Supplementary Note: Sequential mutations in an 86-residue minibinder against a Centroberyx S100-P-like protein

The target was the S100-P-like protein from Centroberyx; the sequence used may be one domain of it.

Target sequence: MGRISQSMMSLIEIFNEYAAAEGNANTLTKTEVKKLFEEEIPTYLTGGKNQVEVDKLIQDLDEDGDSEVNFSEFMILISNLSCNFYEMMTAS

Starting design, the binder: SEEEKKKAEDKEAVQKLFKAFFTIAALIYDYMNGEISITEVVEEAQDMIDDLRELVEEVDASDFAKKFLKELEDVLKALKEKEANQ

Co-folded model of the target and the binder:
Amino acid sequence: MGRISQSMMSLIEIFNEYAAAEGNANTLTKTEVKKLFEEEIPTYLTGGKNQVEVDKLIQDLDEDGDSEVNFSEFMILISNLSCNFYEMMTAS
Amino acid sequence: SEEEKKKAEDKEAVQKLFKAFFTIAALIYDYMNGEISITEVVEEAQDMIDDLRELVEEVDASDFAKKFLKELEDVLKALKEKEANQ
């Protein structure tokens, strides 16, 4: 298995581990999202612009009440963080 | 300037490569949970990768983007092998 496939599987495994902590095994609650970011994503990736995006996701979950994050929504967030980090690393 | 245009085109290509990577991961997740078939995963991944291949070639994207595309091509190959063995 190549590195990209391994990375995809790792994201799936991480999501499932945190989602399984409470009721719905296929979605993340607000508490699970916070815990996942605290434990799995180093602070240098979550600072600045990326911290704003994580904070906005958490705020949106609070505003929608019953909203939880499914895997697709989690992937969208991680994609945005990855793009921001890449942009920062290659800034001219 | 021409340099700024080239950087913008490459940045767009890389952003689309990231989006495709995470979208394919989401498709695999849905397949693993019985929500879609492996054929659906292959079809969607193929479409995205075909579009990315054309874009990367059109803009003469960076070595990073070309290598990223090659890795996604390898994922697609693995998905097609899984489809063939179902």

The structures described here were modelled, and every effect on binding is a computed prediction, not a laboratory measurement.

The first mutant carried two mutations on the starting design, which served as the initial running best: Phe22Leu and Glu71Asp. Phe22, midway along the binder's first helix, packed against the target's Leu11, Met75, Ile78, Ser79 and Ser82. Glu71, on the binder's third helix, rested on the target's Ile4. The mutant was far inferior by the score, and the starting design was kept. Neither new side chain was placed with confidence. Both were smaller than the originals and may have filled their sites less well, but the pair cannot be separated.

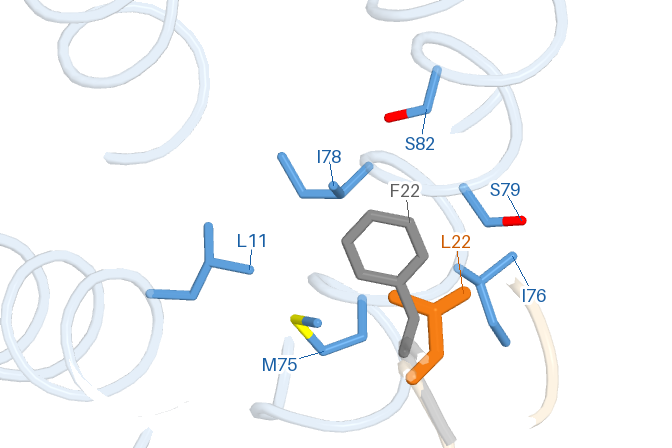
Phe22Leu in close-up, with the old side chain in gray, the new one in orange and the target's Leu11, Met75, Ile76, Ile78, Ser79 and Ser82 in blue. Here and below, any dashes link polar atoms that lie close in one sampled model; the text follows the consensus of the predictions, so the two can differ.

The next mutant had Lys11Tyr, near the start of the binder's first helix. Lys11 lay along the target's Glu87 and formed a salt bridge with it. The predicted effect on binding was neutral, and the running best stayed as it was. Tyr11 packed on the target's Tyr86 instead, so an aromatic contact may have made up for the lost charge pairing.

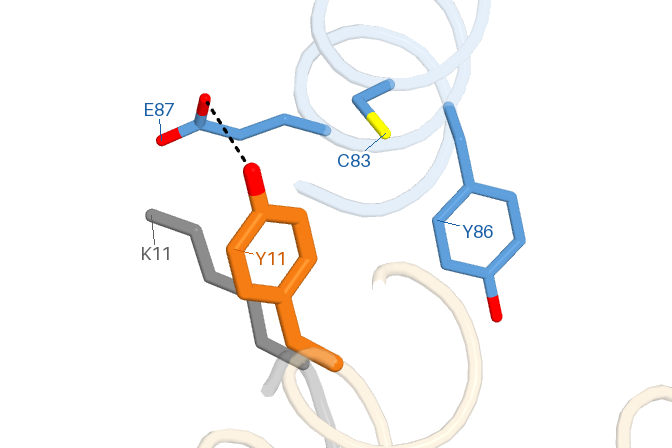
Lys11Tyr, shown with the target's Cys83, Tyr86 and Glu87.

Tyr29His was then combined with Lys67Ala. Tyr29, toward the end of the binder's first helix, packed among the target's Ile12, Phe15 and Phe71 and hydrogen-bonded to Asn16. Lys67, on the third helix, had no steady contact with the target. Together the mutations were predicted to diminish binding greatly, and they were not carried forward. The model gave no reliable position for either new residue. Histidine is smaller and more polar than tyrosine, which may suit a largely greasy pocket poorly, although the share due to Lys67Ala is unknown.

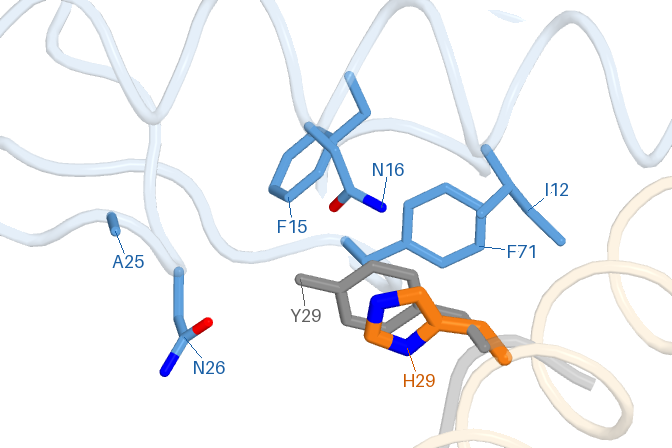
Tyr29His, shown with the target's Ile12, Phe15, Asn16, Ala25, Asn26 and Phe71.

Glu71Asn came next, tested alone at the third-helix position that rested on the target's Ile4. Predicted affinity was lower, and Glu71 was retained. Asn71 had no dependable placement. Its shorter side chain may have reached Ile4 less well; it also lacked glutamate's negative charge.

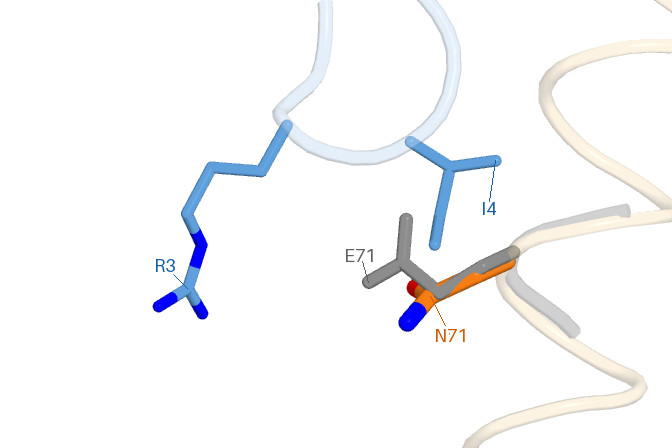
Glu71Asn, shown with the target's Arg3 and Ile4.

Tyr29Asp returned to the tyrosine held by the target's Ile12, Phe15, Phe71 and Asn16, this time as a single mutation. It was computed to be strongly unfavorable, and Tyr29 remained in the running best. The position of Asp29 was left unresolved. A small, charged side chain probably cannot replace an aromatic ring among hydrophobic residues.

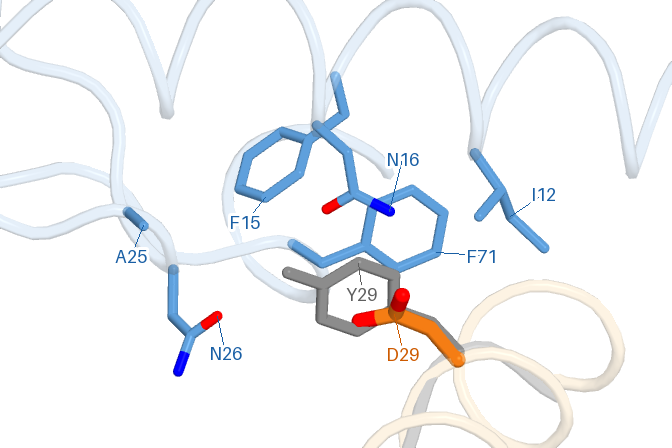
Tyr29Asp, shown with the target's Ile12, Phe15, Asn16, Ala25, Asn26 and Phe71.

Another mutant paired Ala25Gly with Phe68Ile. Ala25, on the binder's first helix, touched the target's Met8, while Phe68, on the third, packed on Ile4. The predicted effect was strongly negative, so both original residues were kept. Neither replacement had a trustworthy pose. Glycine tends to loosen a helix and isoleucine lacks an aromatic ring; either change could have contributed, and the test does not say which did.

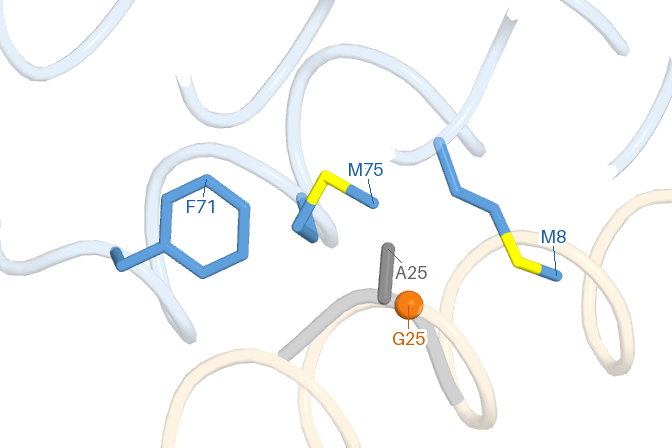
Ala25Gly, shown with the target's Met8, Phe71 and Met75.

Val14Leu altered a first-helix residue that packed on the target's Tyr86. By the score this mutant was much inferior to the running best, which did not change. Leu14 could not be placed confidently. Leucine is only slightly larger than valine and equally hydrophobic, so the contacts do not explain so large a loss.

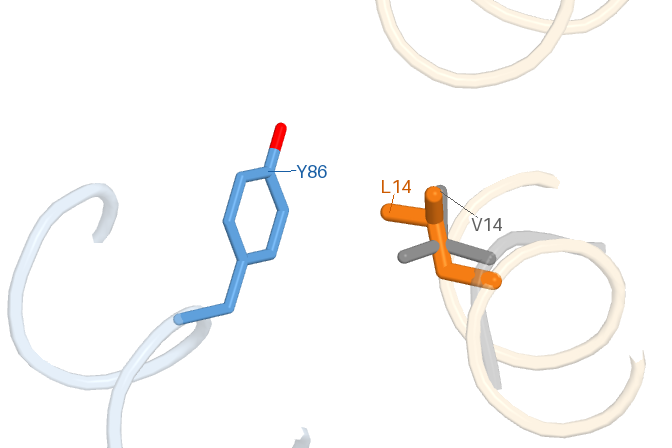
Val14Leu, shown with the target's Tyr86.

Ala25Trp and Val75Phe were introduced together. Ala25 touched the target's Met8 from the first helix; Val75, on the third, packed against Ile4, Ser5 and Met8. The pair was predicted to diminish binding by a wide margin and was set aside. Both new rings lacked a settled position. Crowding around Met8 is a plausible cause, since both side chains grew, but the two effects were not isolated.

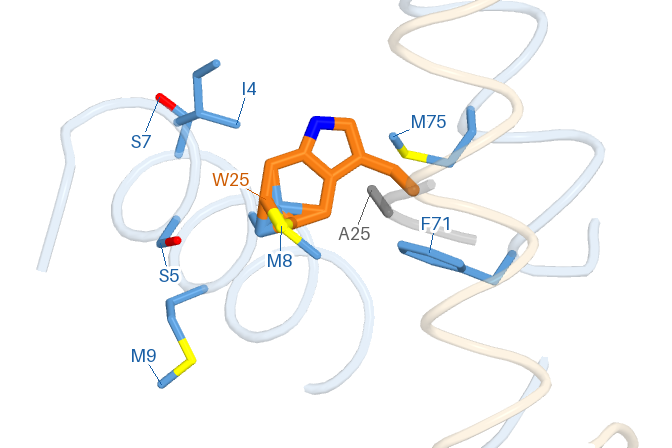
Ala25Trp, shown with the target's Ile4, Ser5, Ser7, Met8, Met9, Phe71 and Met75.

Phe18Ile changed a first-helix residue that packed on the target's Ser82, Cys83 and Tyr86. This mutant was computed to be far more favorable and became the running best. Ile18 kept Cys83 and Tyr86 but not Ser82. Nearby, Lys11 now packed on Tyr86, Lys19 packed on Cys83, and Gln15 hydrogen-bonded to the backbone of Cys83, while Phe64 lost its contact with Tyr86. The smaller side chain may have let its neighbors sit closer to the target.

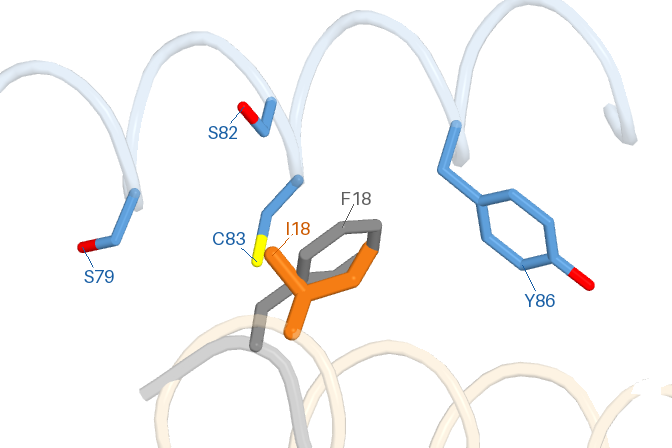
Phe18Ile, shown with the target's Ser79, Ser82, Cys83 and Tyr86.

On this new background, Ile28His replaced a first-helix residue that packed on the target's Ile12. Predicted affinity was lower, and Ile28 was kept. His28 made only marginal contact with the target's Met9 and Ile12, even though Lys11 was now modelled in a salt bridge with Glu87. A more polar ring was probably a weaker partner for these hydrophobic residues.

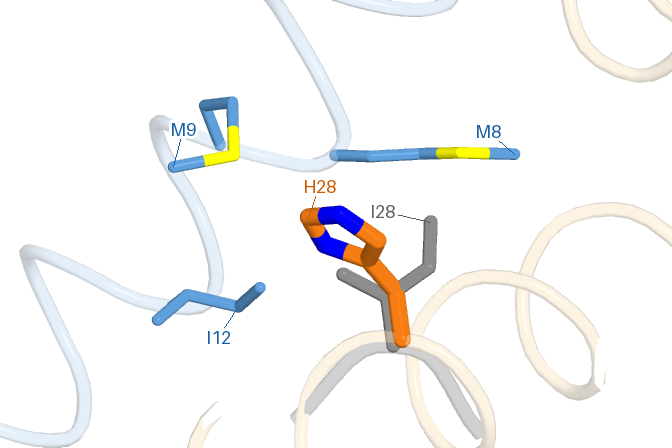
Ile28His, shown with the target's Met8, Met9 and Ile12.

Gln15Met and Lys19Arg were made together on the first helix. Gln15 packed on the target's Cys83 and hydrogen-bonded to its backbone; Lys19 also packed on Cys83. The double mutant was superior by the score, and both mutations entered the running best. Met15 kept the packing but gave up the hydrogen bond, whereas Arg19 still packed on Cys83 and gained a hydrogen bond to Asn80. Greater hydrophobicity at one position and the new polar contact at the other may both have helped; their shares are unknown.

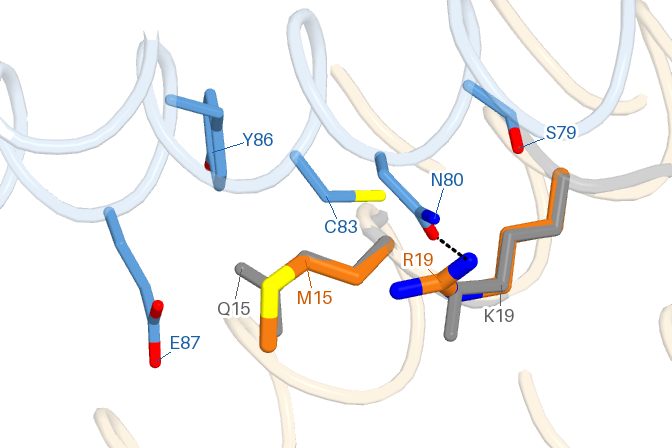
Gln15Met and Lys19Arg, shown with the target's Ser79, Asn80, Cys83, Tyr86 and Glu87.

Ala78Glu lay on the third helix, at a position with no steady target contact. It was predicted to boost binding, and the mutant became the new running best. Glu78 hydrogen-bonded to the target's Ser5 and to the backbone of Gly2. A longer, polar side chain thus appears to have found partners that alanine could not reach.

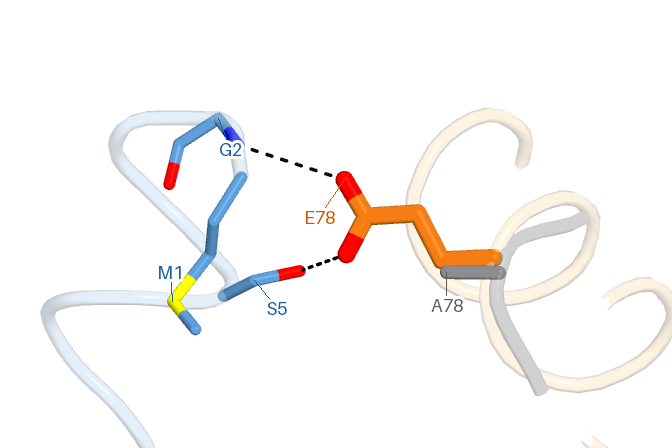
Ala78Glu, shown with the target's Met1, Gly2 and Ser5.

Phe21Thr affected a large first-helix side chain that packed on the target's Ile4, Ser7, Met8 and Leu11. Predicted affinity was essentially unchanged, and Phe21 stayed. Thr21 only grazed Ile4 and Met8, but the binder's Phe68 and Leu72 now packed on Ile4. These third-helix contacts may have compensated for the lost ring.

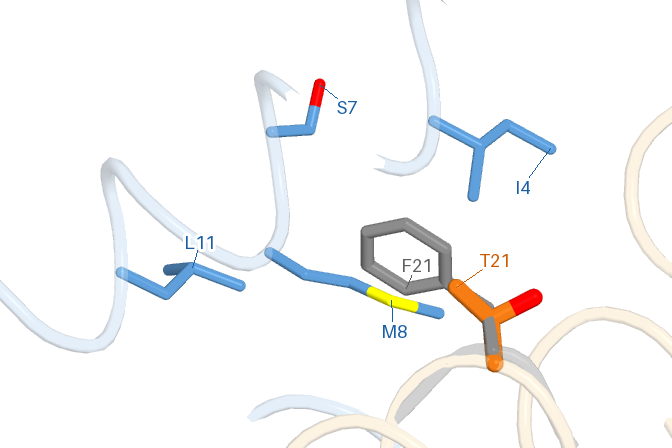
Phe21Thr, shown with the target's Ile4, Ser7, Met8 and Leu11.

Arg19Tyr was next joined to Ile28Thr. Arg19 hydrogen-bonded to the target's Asn80 and packed on Cys83; Ile28 packed on Ile12. The combination was computed to be unfavorable, and neither mutation was carried forward. Tyr19 nonetheless kept both contacts and added Ser79, Thr28 still packed on Ile12, and Lys11 reached Thr90. The listed contacts therefore do not account for the loss.

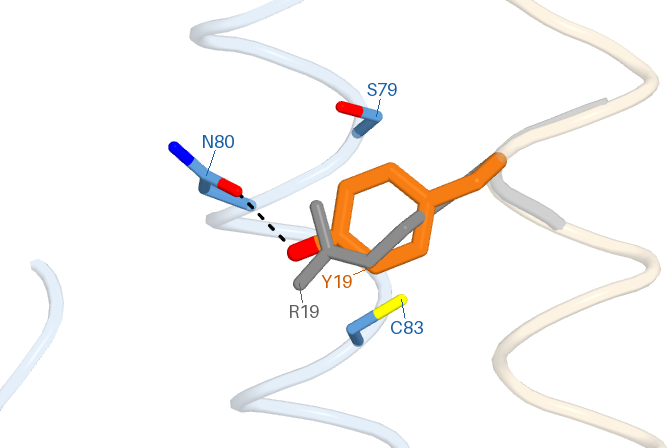
Arg19Tyr from the double mutant, shown with the target's Ser79, Asn80 and Cys83.

Val14Tyr revisited the valine that packed on the target's Tyr86. This mutant was on a par with the running best, which was left unchanged. Tyr14 also packed on Tyr86, and Met15 joined it there. An aromatic side chain was evidently tolerated beside the target's tyrosine in this model, though without a predicted gain.

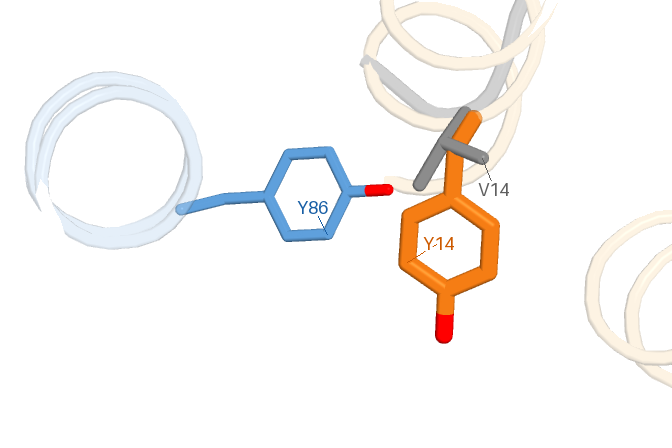
Val14Tyr, shown with the target's Tyr86.

Tyr29Met offered a hydrophobic replacement for the tyrosine that packed on the target's Ile12, Phe15 and Phe71 and hydrogen-bonded to Asn16. The predicted effect was negative, and Tyr29 was retained. Met29 still packed on Ile12 and Phe71, but the contacts with Phe15 and Asn16 were gone. Hydrophobicity alone probably did not replace a ring that also carries a hydroxyl group.

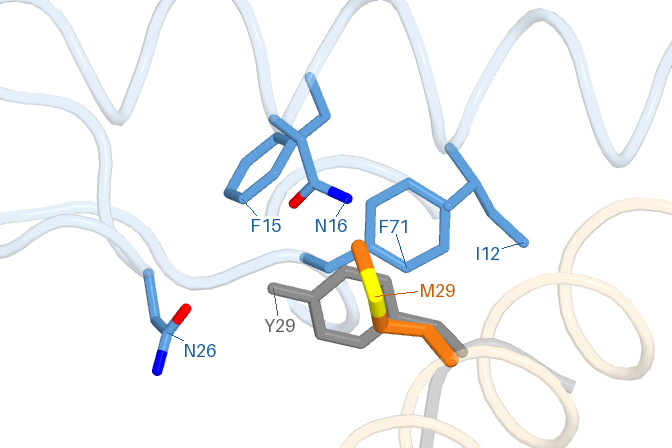
Tyr29Met, shown with the target's Ile12, Phe15, Asn16, Asn26 and Phe71.

Phe21Ile was combined with Glu78Ala, which restored the original alanine. Phe21 packed on the target's Ile4, Ser7, Met8 and Leu11; Glu78 hydrogen-bonded to Ser5 and the backbone of Gly2. The predicted effect was neutral, and the running best kept both of its residues. Ile21 held Ile4 and Met8, while Ala78 had no steady contact. Met15 now packed on Tyr86, Arg19 hydrogen-bonded to Ser79, and Phe68 packed on Ile4. These gains may have offset the losses, but the two mutations were not separated.

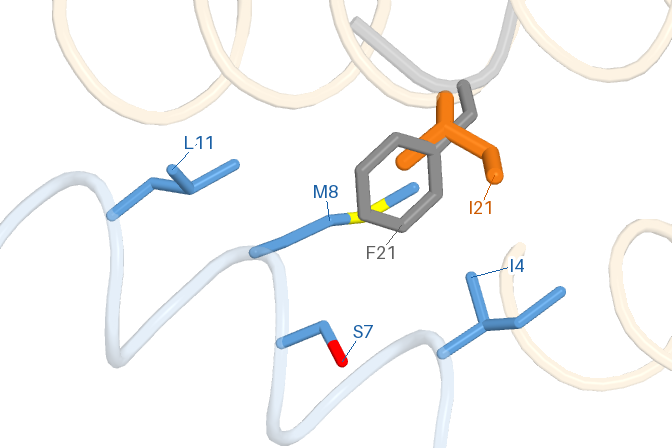
Phe21Ile, shown with the target's Ile4, Ser7, Met8 and Leu11.

Leu72Phe enlarged a third-helix side chain that made only glancing contact with the target's Ile4 and Met8. It scored level with the running best and was not adopted. Phe72 just met Met8, Val75 lost its packing there, and Met15 gained contact with Tyr86. The added bulk seems to have shifted contacts without adding to them overall.

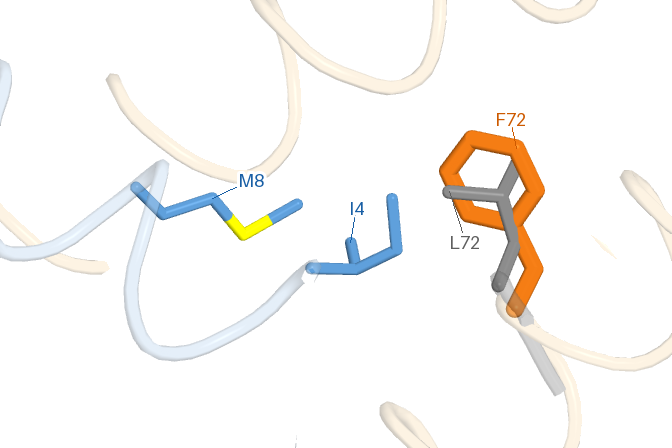
Leu72Phe, shown with the target's Ile4 and Met8.

Arg19Tyr was finally tested alone, replacing the arginine that hydrogen-bonded to the target's Asn80 and packed on Cys83. It was inferior by the score, and Arg19 was kept. Tyr19 preserved both contacts and added Ser79, so the contacts again leave the result unexplained. The loss of positive charge is one possible factor.

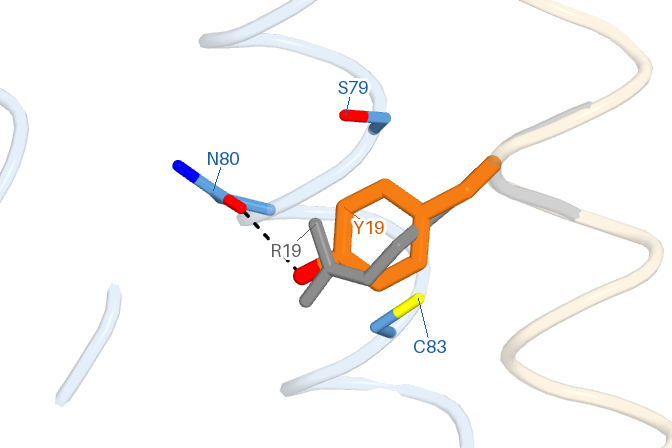
Arg19Tyr as a single mutation, shown with the target's Ser79, Asn80 and Cys83.

The overall best was therefore the mutant that introduced Ala78Glu, which also carried Phe18Ile, Gln15Met and Lys19Arg. It was computed to be far superior to the starting design.

Final design, the binder: SEEEKKKAEDKEAVMKLIRAFFTIAALIYDYMNGEISITEVVEEAQDMIDDLRELVEEVDASDFAKKFLKELEDVLKELKEKEANQ

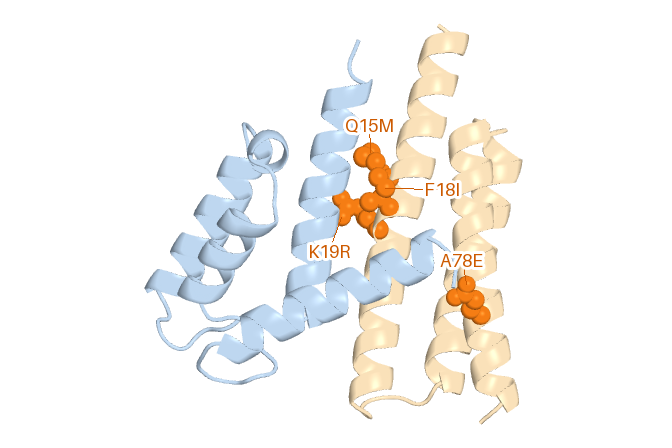
The whole final complex, with the target in pale blue, the binder in pale orange and the side chains that differ from the start as orange spheres.

For this target, the predictions favored a first helix that presents a mostly hydrophobic face. Position 29 called for tyrosine: histidine (tested with a second mutation), aspartate and methionine all scored worse, which suggests a need for both the ring and its polar group near Phe15 and Asn16. Position 28 favored isoleucine over histidine against Ile12; threonine was tested only alongside Arg19Tyr. Position 18 favored isoleucine over phenylalanine beside Cys83 and Tyr86. Phe22 filled a broad hydrophobic site, but its replacement was never tested alone.

Some positions were more permissive. Position 21 accepted threonine without a predicted loss, and position 11 accepted tyrosine in the starting design. Position 14 accepted tyrosine in the later background, whereas leucine scored much worse in the earlier one, so its rule remains unclear. At position 19, arginine was favored over tyrosine; its advantage over lysine was seen only together with Gln15Met.

On the third helix, glutamate was favored over asparagine at position 71, near Ile4, and over alanine at position 78, where it could reach Gly2 and Ser5. The benefit at position 78 was less certain once Phe21 was also changed. The predictions advise against small polar or charged residues in the Tyr29 pocket. They also urge caution in resizing Ala25 or Val75 near Met8, although those changes were tested only in combination.